# Shaping a nanobody against the ArsR regulator

The surface our nanobody covers combines helix, loop and strand, with acidic side chains lying beside aromatic and aliphatic ones. It belongs to the regulatory protein ArsR, from the Terrabacteria group.

Target sequence: MKTNCNHPRHGLNSVIHSPVRLSIMAALASGGETDFHFLRDTIEVSDSLLSKHISTLESAEFVEVIKGYVGKRPCTWYTLTEKGSSAFRDYRRTLKQIVENETAD

Starting nanobody: QLQLVETGGGLVKPGGSLRLSCVVSGFTVGSYFMAWVRQAPGKELEWVSSIAGRSGLIYYEDSVKGRFTISTDNAKNTLYLQMSSLKPEDTAVYYCARGAGPYSERAYWGQGTQVTVSS

Co-folded model of the target and the binder:
């Protein structure tokens, strides 16, 4: 009986492997500080759906959520952590292996 | 090393105009929340204007709205503040800042440029 787990899918990060969370990670991957409006409009989701998925990414320590003010106006913006950047890089590599029918070794 | 350098200040009569520049190195101005803040003699720091680098959303303090214009030039990695219809109460040291929010550990400020509006 085969018990070896060499197929690349075993390396897919399940926190990132969601259509919305993948899109968030991709939008943040260019670096810098991304405001709420840019992120919402780029990935085309409701405010609540964005907040829900950001919370999941924040809990995984992939995204840092920064809350503050512009004047008296509350604002939220986001950045990818070092852990998030590394995890997304690994995710992309693994996804490429699966899509191109490559093995993990 | 991150660096922000403000220029363009000076002495100007009421009703005059100045254009402040902030040349940035160490990061891309268009990828960050950028701000102008000012401090008049004996006063607390006052937020003036911000631009969200990625969305391009722009914000102004009420007293400068319609008179000041914030902008960026990504090719020159420079933040600008075009000031028009200047008043004596605009007299201050003007600072360029990245992330003009509550996380002061990550806030980066220039040395400032003096603007003096006087007869």
């Amino acid at each position: 009986m085969k018990t070896n787990c060499n197929h690349p899918r075993h390396g897919l990060n399940s926190v990132i492997h969601s259509p919305v969370r993948l899109s968030i990670m991709a939008a943040l991957a260019s670096g810098g500080e991304t405001d709420f409006h840019f992120l919402r409009d780029t990935i085309e989701v409701s405010d609540s759906l964005l907040s829900k998925h950001i919370s999941t990414l924040e809990s995984a320590e992939f995204v840092e959520v920064i809350k503050g003010y512009v004047g008296k106006r509350p604002c939220t913006w986001y950045t990818l952590t070092e852990k998030g950047s590394s995890a997304f890089r690994d995710y992309r590599r693994t996804l490429k292996q699966i899509v191109e029918n490559e093995t993990a070794d | 090393q991150l660096q922000l350098v403000e220029t363009g200040g000076g002495l100007v009569k009421p009703g005059g105009s100045l254009r402040l520049s902030c040349v940035v190195s160490g990061f891309t101005v268009g990828s960050y929340f950028m701000a102008w803040v000012r401090q008049a003699p004996g006063k607390e720091l006052e937020w003036v204007s911000s631009i969200a680098g990625r969305s391009g959303l722009i914000y102004y303090e009420d007293s400068v709205k319609g008179r000041f214009t914030i902008s960026t030039d990504n090719a020159k990695n420079t933040l600008y503040l075009q000031m028009s219809s200047l008043k004596p109460e605009d007299t201050a040291v003007y600072y360029c800042a990245r992330g003009a929010g509550p996380y002061s550990e990550r806030a980066y400020w220039g040395q400032g440029t003096q603007v003096t509006v006087s007869s």

We number each chain sequentially, without an antibody numbering scheme. At the outset, the binder's CDR1 loop meets target Glu33, CDR2 covers Thr34, Asp35, His37 and Phe38, and CDR3 reaches Glu64. Each variant edits the best design so far, which we call the baseline. Every structure and binding outcome here is computed, and nothing has been measured.

## 1. R54L

We begin in CDR2, where binder Arg54 hydrogen-bonds to target Thr34 and the Ala27 backbone, and rests against Thr34 and Phe38. With leucine there, the predicted grip is looser than before. No reliable pose emerges, plausibly because leucine cannot supply those hydrogen bonds.

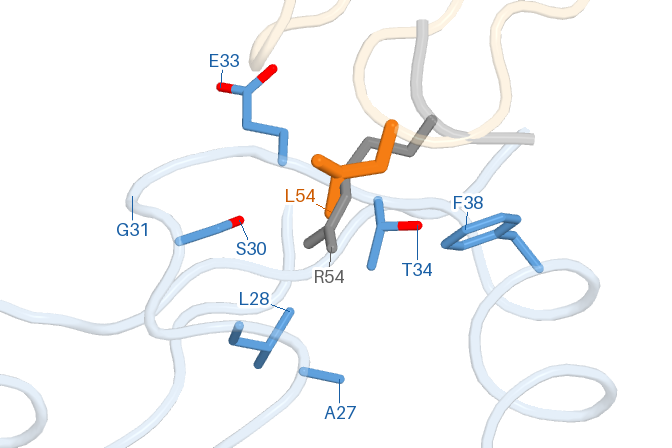
R54L, with the old side chain gray, the new one orange, and target residues including Ala27, Thr34 and Phe38 blue. Dashes in these pictures mark polar contacts in a single prediction; the discussion ignores those that don't recur across predictions.

## 2. A52I

Nearby, binder Ala52 only grazes target Asp35. Modelled in complex, A52I seems no different as a binder. Isoleucine packs against Asp35, but binder Arg54 and Leu57 lose their packing on target Thr34 and His37, respectively. Gain and loss may cancel, and alanine stays.

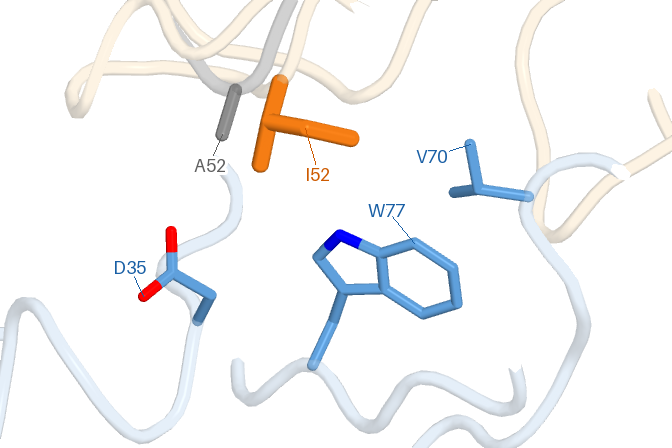
A52I beside target Asp35, Val70 and Trp77.

## 3. S31N

In CDR1, binder Ser31 shares a backbone-to-backbone hydrogen bond with target Glu33. S31N is predicted to leave binding unchanged. Asparagine keeps that bond, presumably because it needs no particular side chain, and the baseline stands.

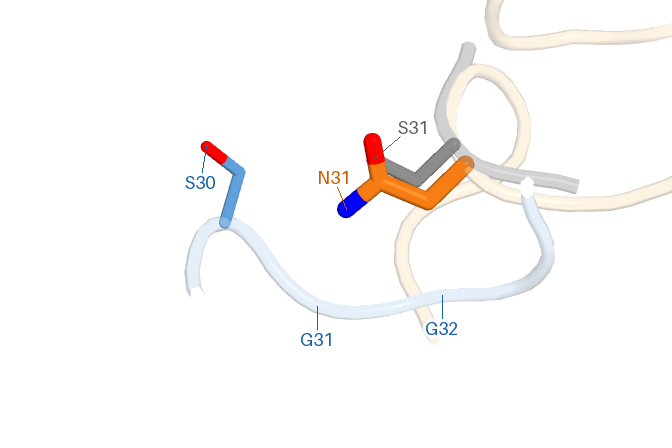
S31N beside target Ser30, Gly31 and Gly32.

## 4. R54I

Now isoleucine replaces binder Arg54, the partner of target Ala27, Thr34 and Phe38. In silico, this should lower affinity. The binder's placement becomes uncertain, again suggesting that hydrocarbon alone cannot replace arginine.

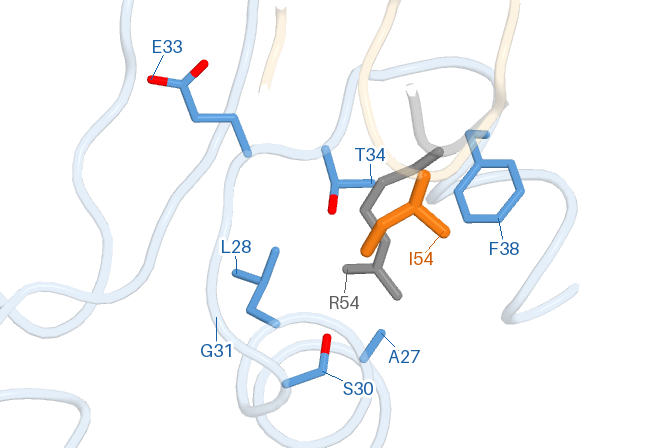
R54I near target Ala27, Thr34 and Phe38.

## 5. A100P

Over in CDR3, binder Ala100 brushes target Tyr69. The A100P variant's predicted grip is tighter than before, and it becomes the baseline. Proline lies against target Trp77. Its ring suits an aromatic face, and its restricted backbone may also steady the loop.

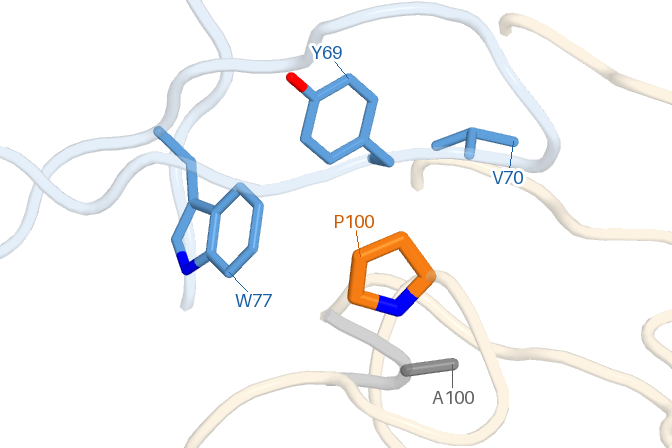
A100P with target Tyr69, Val70 and Trp77.

## 6. R106E

Binder Arg106, in CDR3, forms a salt bridge with target Glu64 in the starting design, but has no consistent contact in this baseline. The modelled R106E variant seems a far weaker binder, with no dependable pose. A likely reason is repulsion between the new glutamate and the acidic surface nearby.

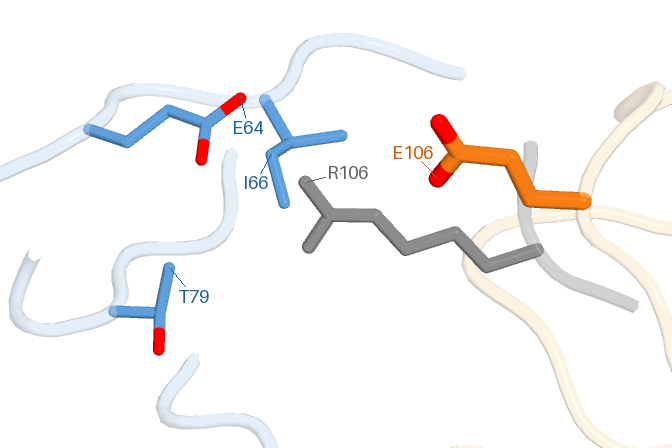
R106E near target Glu64, Ile66 and Thr79.

## 7. S55L

Binder Ser55, in CDR2, hydrogen-bonds to target Asp35 through both backbone and side chain, and touches Phe38. Our computation predicts that S55L greatly weakens binding. It yields no trustworthy complex, perhaps because leucine removes the hydroxyl and crowds a close polar contact.

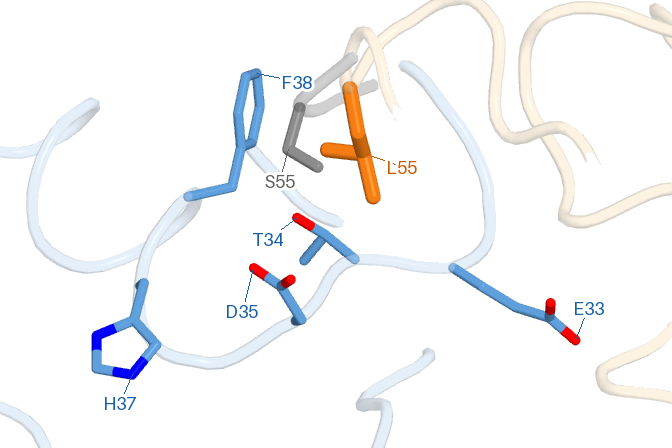
S55L beside target Asp35, His37 and Phe38.

## 8. R54Y

In this baseline, binder Arg54 hydrogen-bonds to target Ser30 as well as Ala27 and Thr34. In silico, R54Y should lower affinity. Tyrosine still packs against target Thr34 and Phe38, but its hydrogen bonds go to Glu33 and Asp35. CDR3 gains contacts, while binder Phe33 loses its hold on target Glu33, Asp35 and Cys75. The rearrangement apparently fails to repay the loss of arginine's bonds.

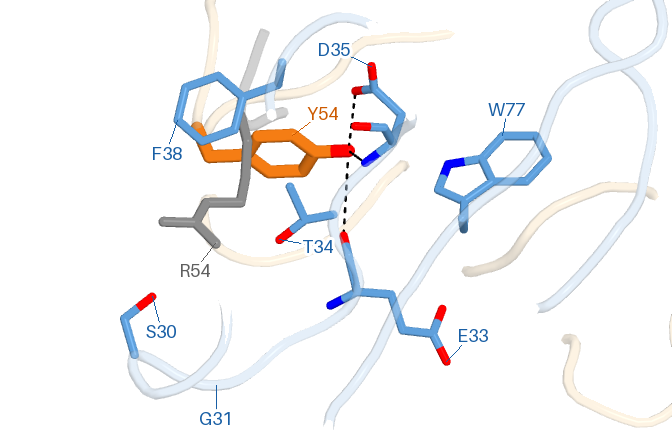
R54Y among target Glu33, Thr34, Asp35 and Phe38.

## 9. L57R

Binder Leu57, in CDR2, leans on target His37. The L57R variant's computed grip is looser than the baseline's. Arginine touches the same histidine, so the contacts leave this result unexplained.

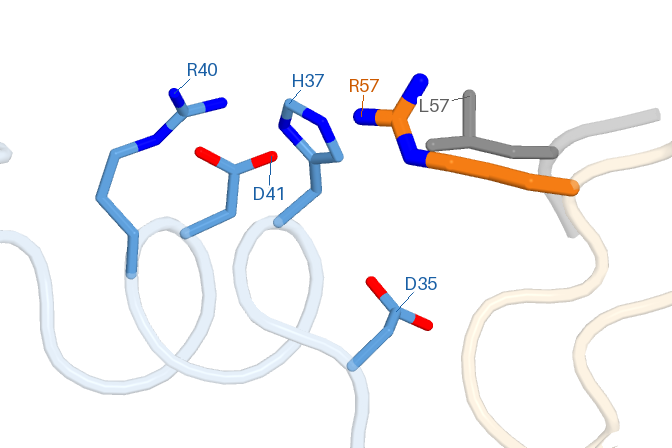
L57R near target His37, Arg40 and Asp41.

## 10. S104G

Binder Ser104, in CDR3, makes no lasting contact with the target. Modelled in complex, S104G appears to bind far more weakly, and its position is unresolved. No direct contact explains this, though glycine may make the loop too flexible.

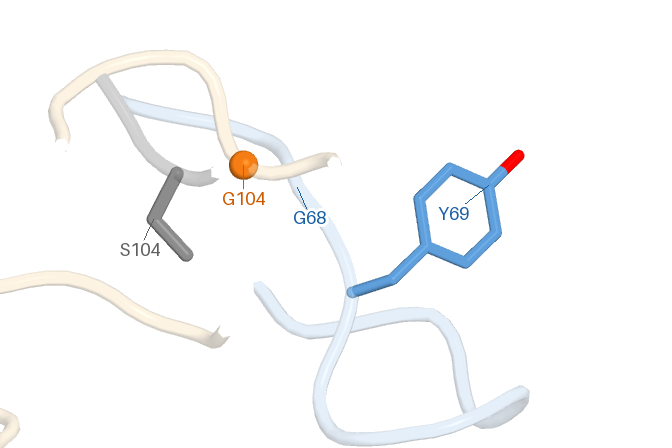
S104G with target Gly68 and Tyr69.

## 11. S55E

We return to binder Ser55, which holds target Asp35 and touches Phe38. S55E is predicted to weaken binding sharply, leaving no convincing pose. Glutamate probably repels Asp35, but since leucine also fares badly, added size or the missing hydroxyl may matter as much as charge.

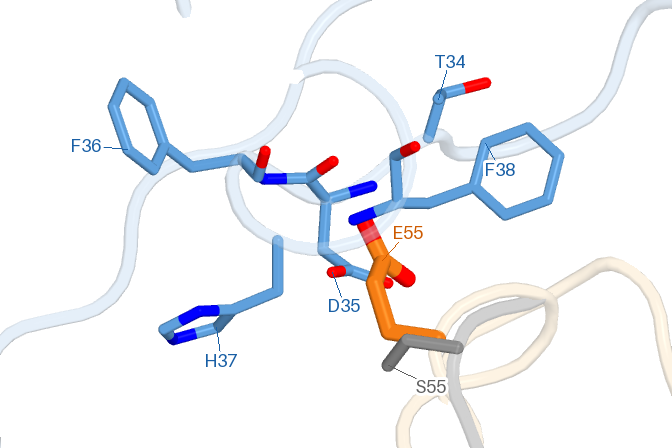
S55E laid onto the baseline's pose, near target Asp35, His37 and Phe38.

## 12. R54G

Here glycine replaces binder Arg54, whose side chain reaches target Ala27, Ser30, Thr34 and Phe38. By computation, affinity should fall steeply, and no clear binding arrangement remains. Glycine offers neither side-chain hydrogen bonds nor packing, which may explain the size of the drop.

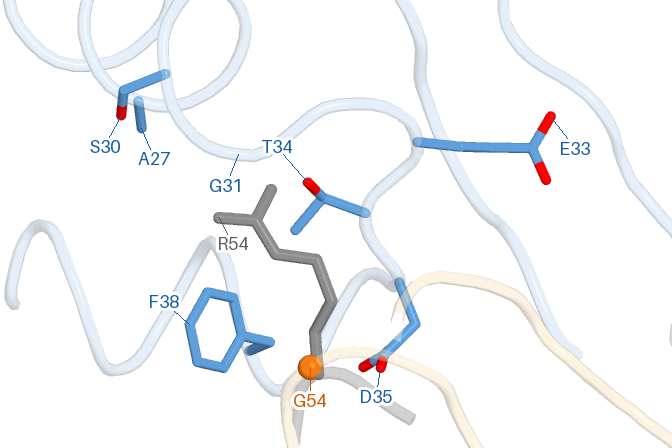
R54G near target Ala27, Ser30, Thr34 and Phe38.

## 13. A52K

Binder Ala52, in light contact with target Asp35, now becomes lysine. The predicted grip is far looser than before, and the pose is uncertain. Opposite charges might look attractive, but a position that tolerates isoleucine may be unable to bury a long, charged side chain.

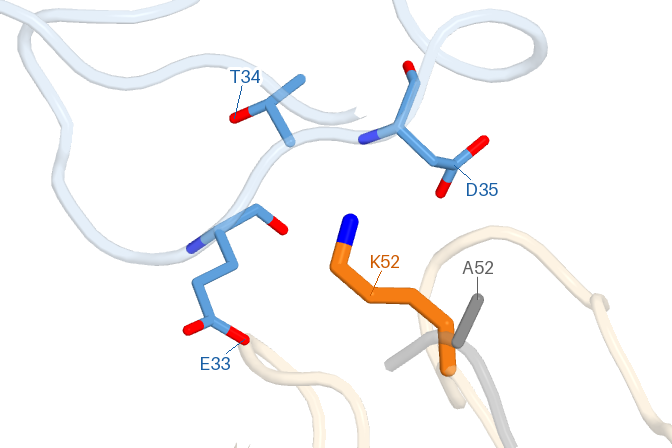
A52K laid onto the baseline's pose, beside target Glu33, Thr34 and Asp35.

## 14. S31K

Binder Ser31 meets target Glu33 backbone to backbone. The S31K variant, modelled with the target, seems a stronger binder, and the edit joins A100P in the baseline. Lysine keeps that bond and adds one to the backbone of target Ser30, so its longer reach may be what helps here.

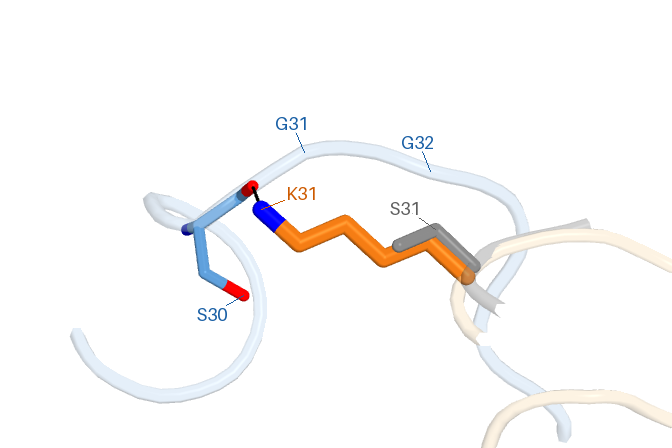
S31K beside target Ser30, Gly31 and Gly32.

## 15. F33A

Binder Phe33, in CDR1, packs against target Glu33, Asp35, Val70 and Trp77, and its backbone bonds to Glu33. F33A is predicted to strengthen binding greatly, and it enters the baseline.

Alanine retains only the Trp77 contact, but look at CDR2. The backbone of binder Ala52 gains a hydrogen bond to target Trp77, and those of binder Arg54 and Ser55 gain bonds to target Asp35. Removing the bulky ring probably lets this neighbouring loop settle closer.

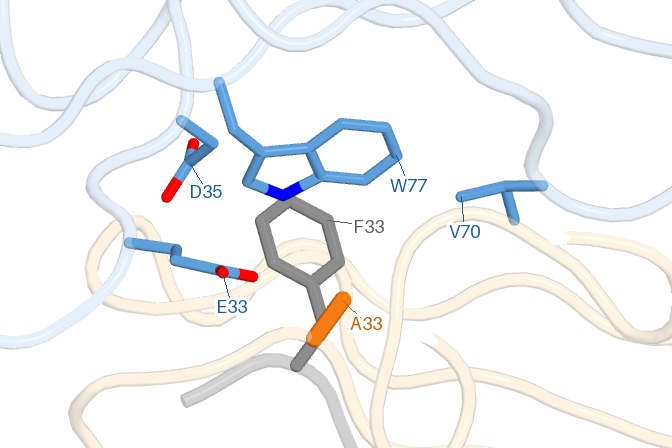
F33A among target Glu33, Asp35, Val70 and Trp77.

## 16. R54L

Binder Arg54 now adds that Asp35 bond to its contacts with target Ala27, Ser30, Thr34 and Phe38. In silico, R54L on this baseline should lower affinity drastically. Again no reliable pose appears, suggesting that the interface still depends on arginine's polar reach.

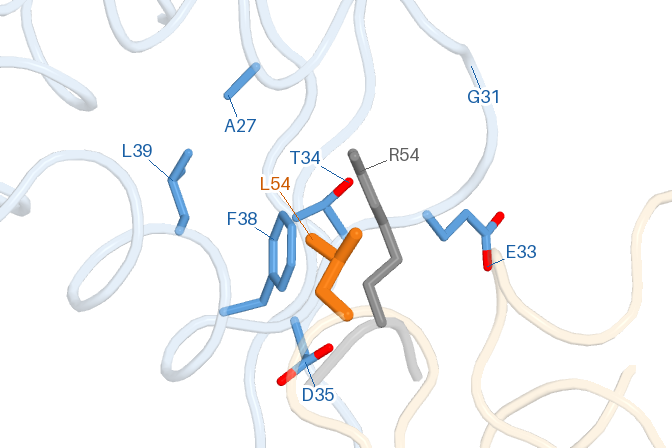
R54L laid onto the baseline's pose, near target Ala27, Thr34, Asp35 and Phe38.

## 17. K31N

Binder Lys31 bonds to the backbones of target Ser30 and Glu33. The K31N variant's predicted grip is about as tight as before, so lysine stays. Asparagine keeps only the Glu33 bond, which suggests that the Ser30 bond contributes little in this background.

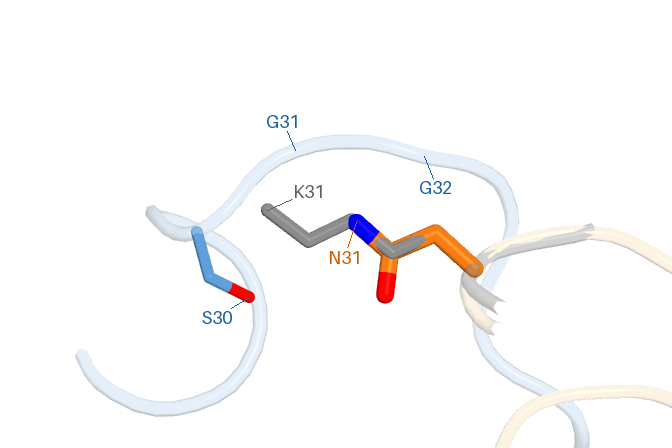
K31N beside target Ser30, Gly31 and Gly32.

## What this target wants

The best design overall is S31K+F33A+A100P, predicted to bind far better than the start.

Final nanobody: QLQLVETGGGLVKPGGSLRLSCVVSGFTVGKYAMAWVRQAPGKELEWVSSIAGRSGLIYYEDSVKGRFTISTDNAKNTLYLQMSSLKPEDTAVYYCARGPGPYSERAYWGQGTQVTVSS

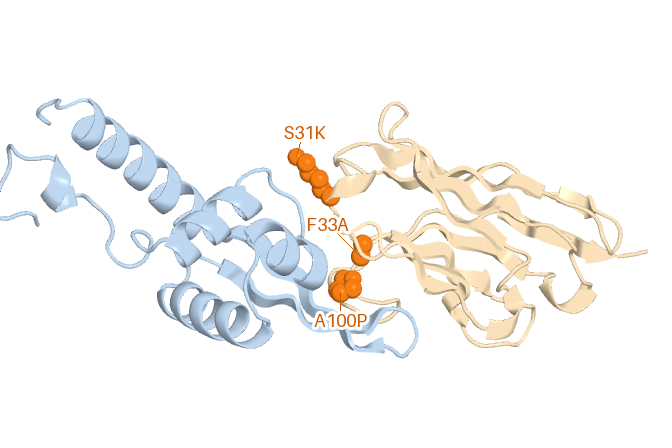
The whole final complex, with the target pale blue, the binder pale orange, and the side chains changed by S31K+F33A+A100P as orange spheres.

The predictions favor an interface anchored by CDR2. Binder position 54 wants arginine, which combines packing with hydrogen bonds to target Ala27, Ser30 and Thr34. Position 55 wants a small hydrogen-bonding serine beside target Asp35, and position 57 prefers leucine to arginine against target His37. Binder Tyr32, Trp47 and Tyr59 supply further packing, although no variant tests them.

Around that anchor, the predictions favor a small residue at binder position 33 and proline at 100, both against target Trp77. Position 31 is more forgiving: lysine improves on serine, yet asparagine matches lysine in the final background.

They argue against replacing binder Arg54, enlarging Ser55, or placing lysine at 52, glycine at 104 or an acidic side chain at 106. Finally, we should avoid judging a binder residue by its own contacts alone. The well-connected Phe33 is predicted to hold binding back, while the seemingly idle Ser104 appears to support it.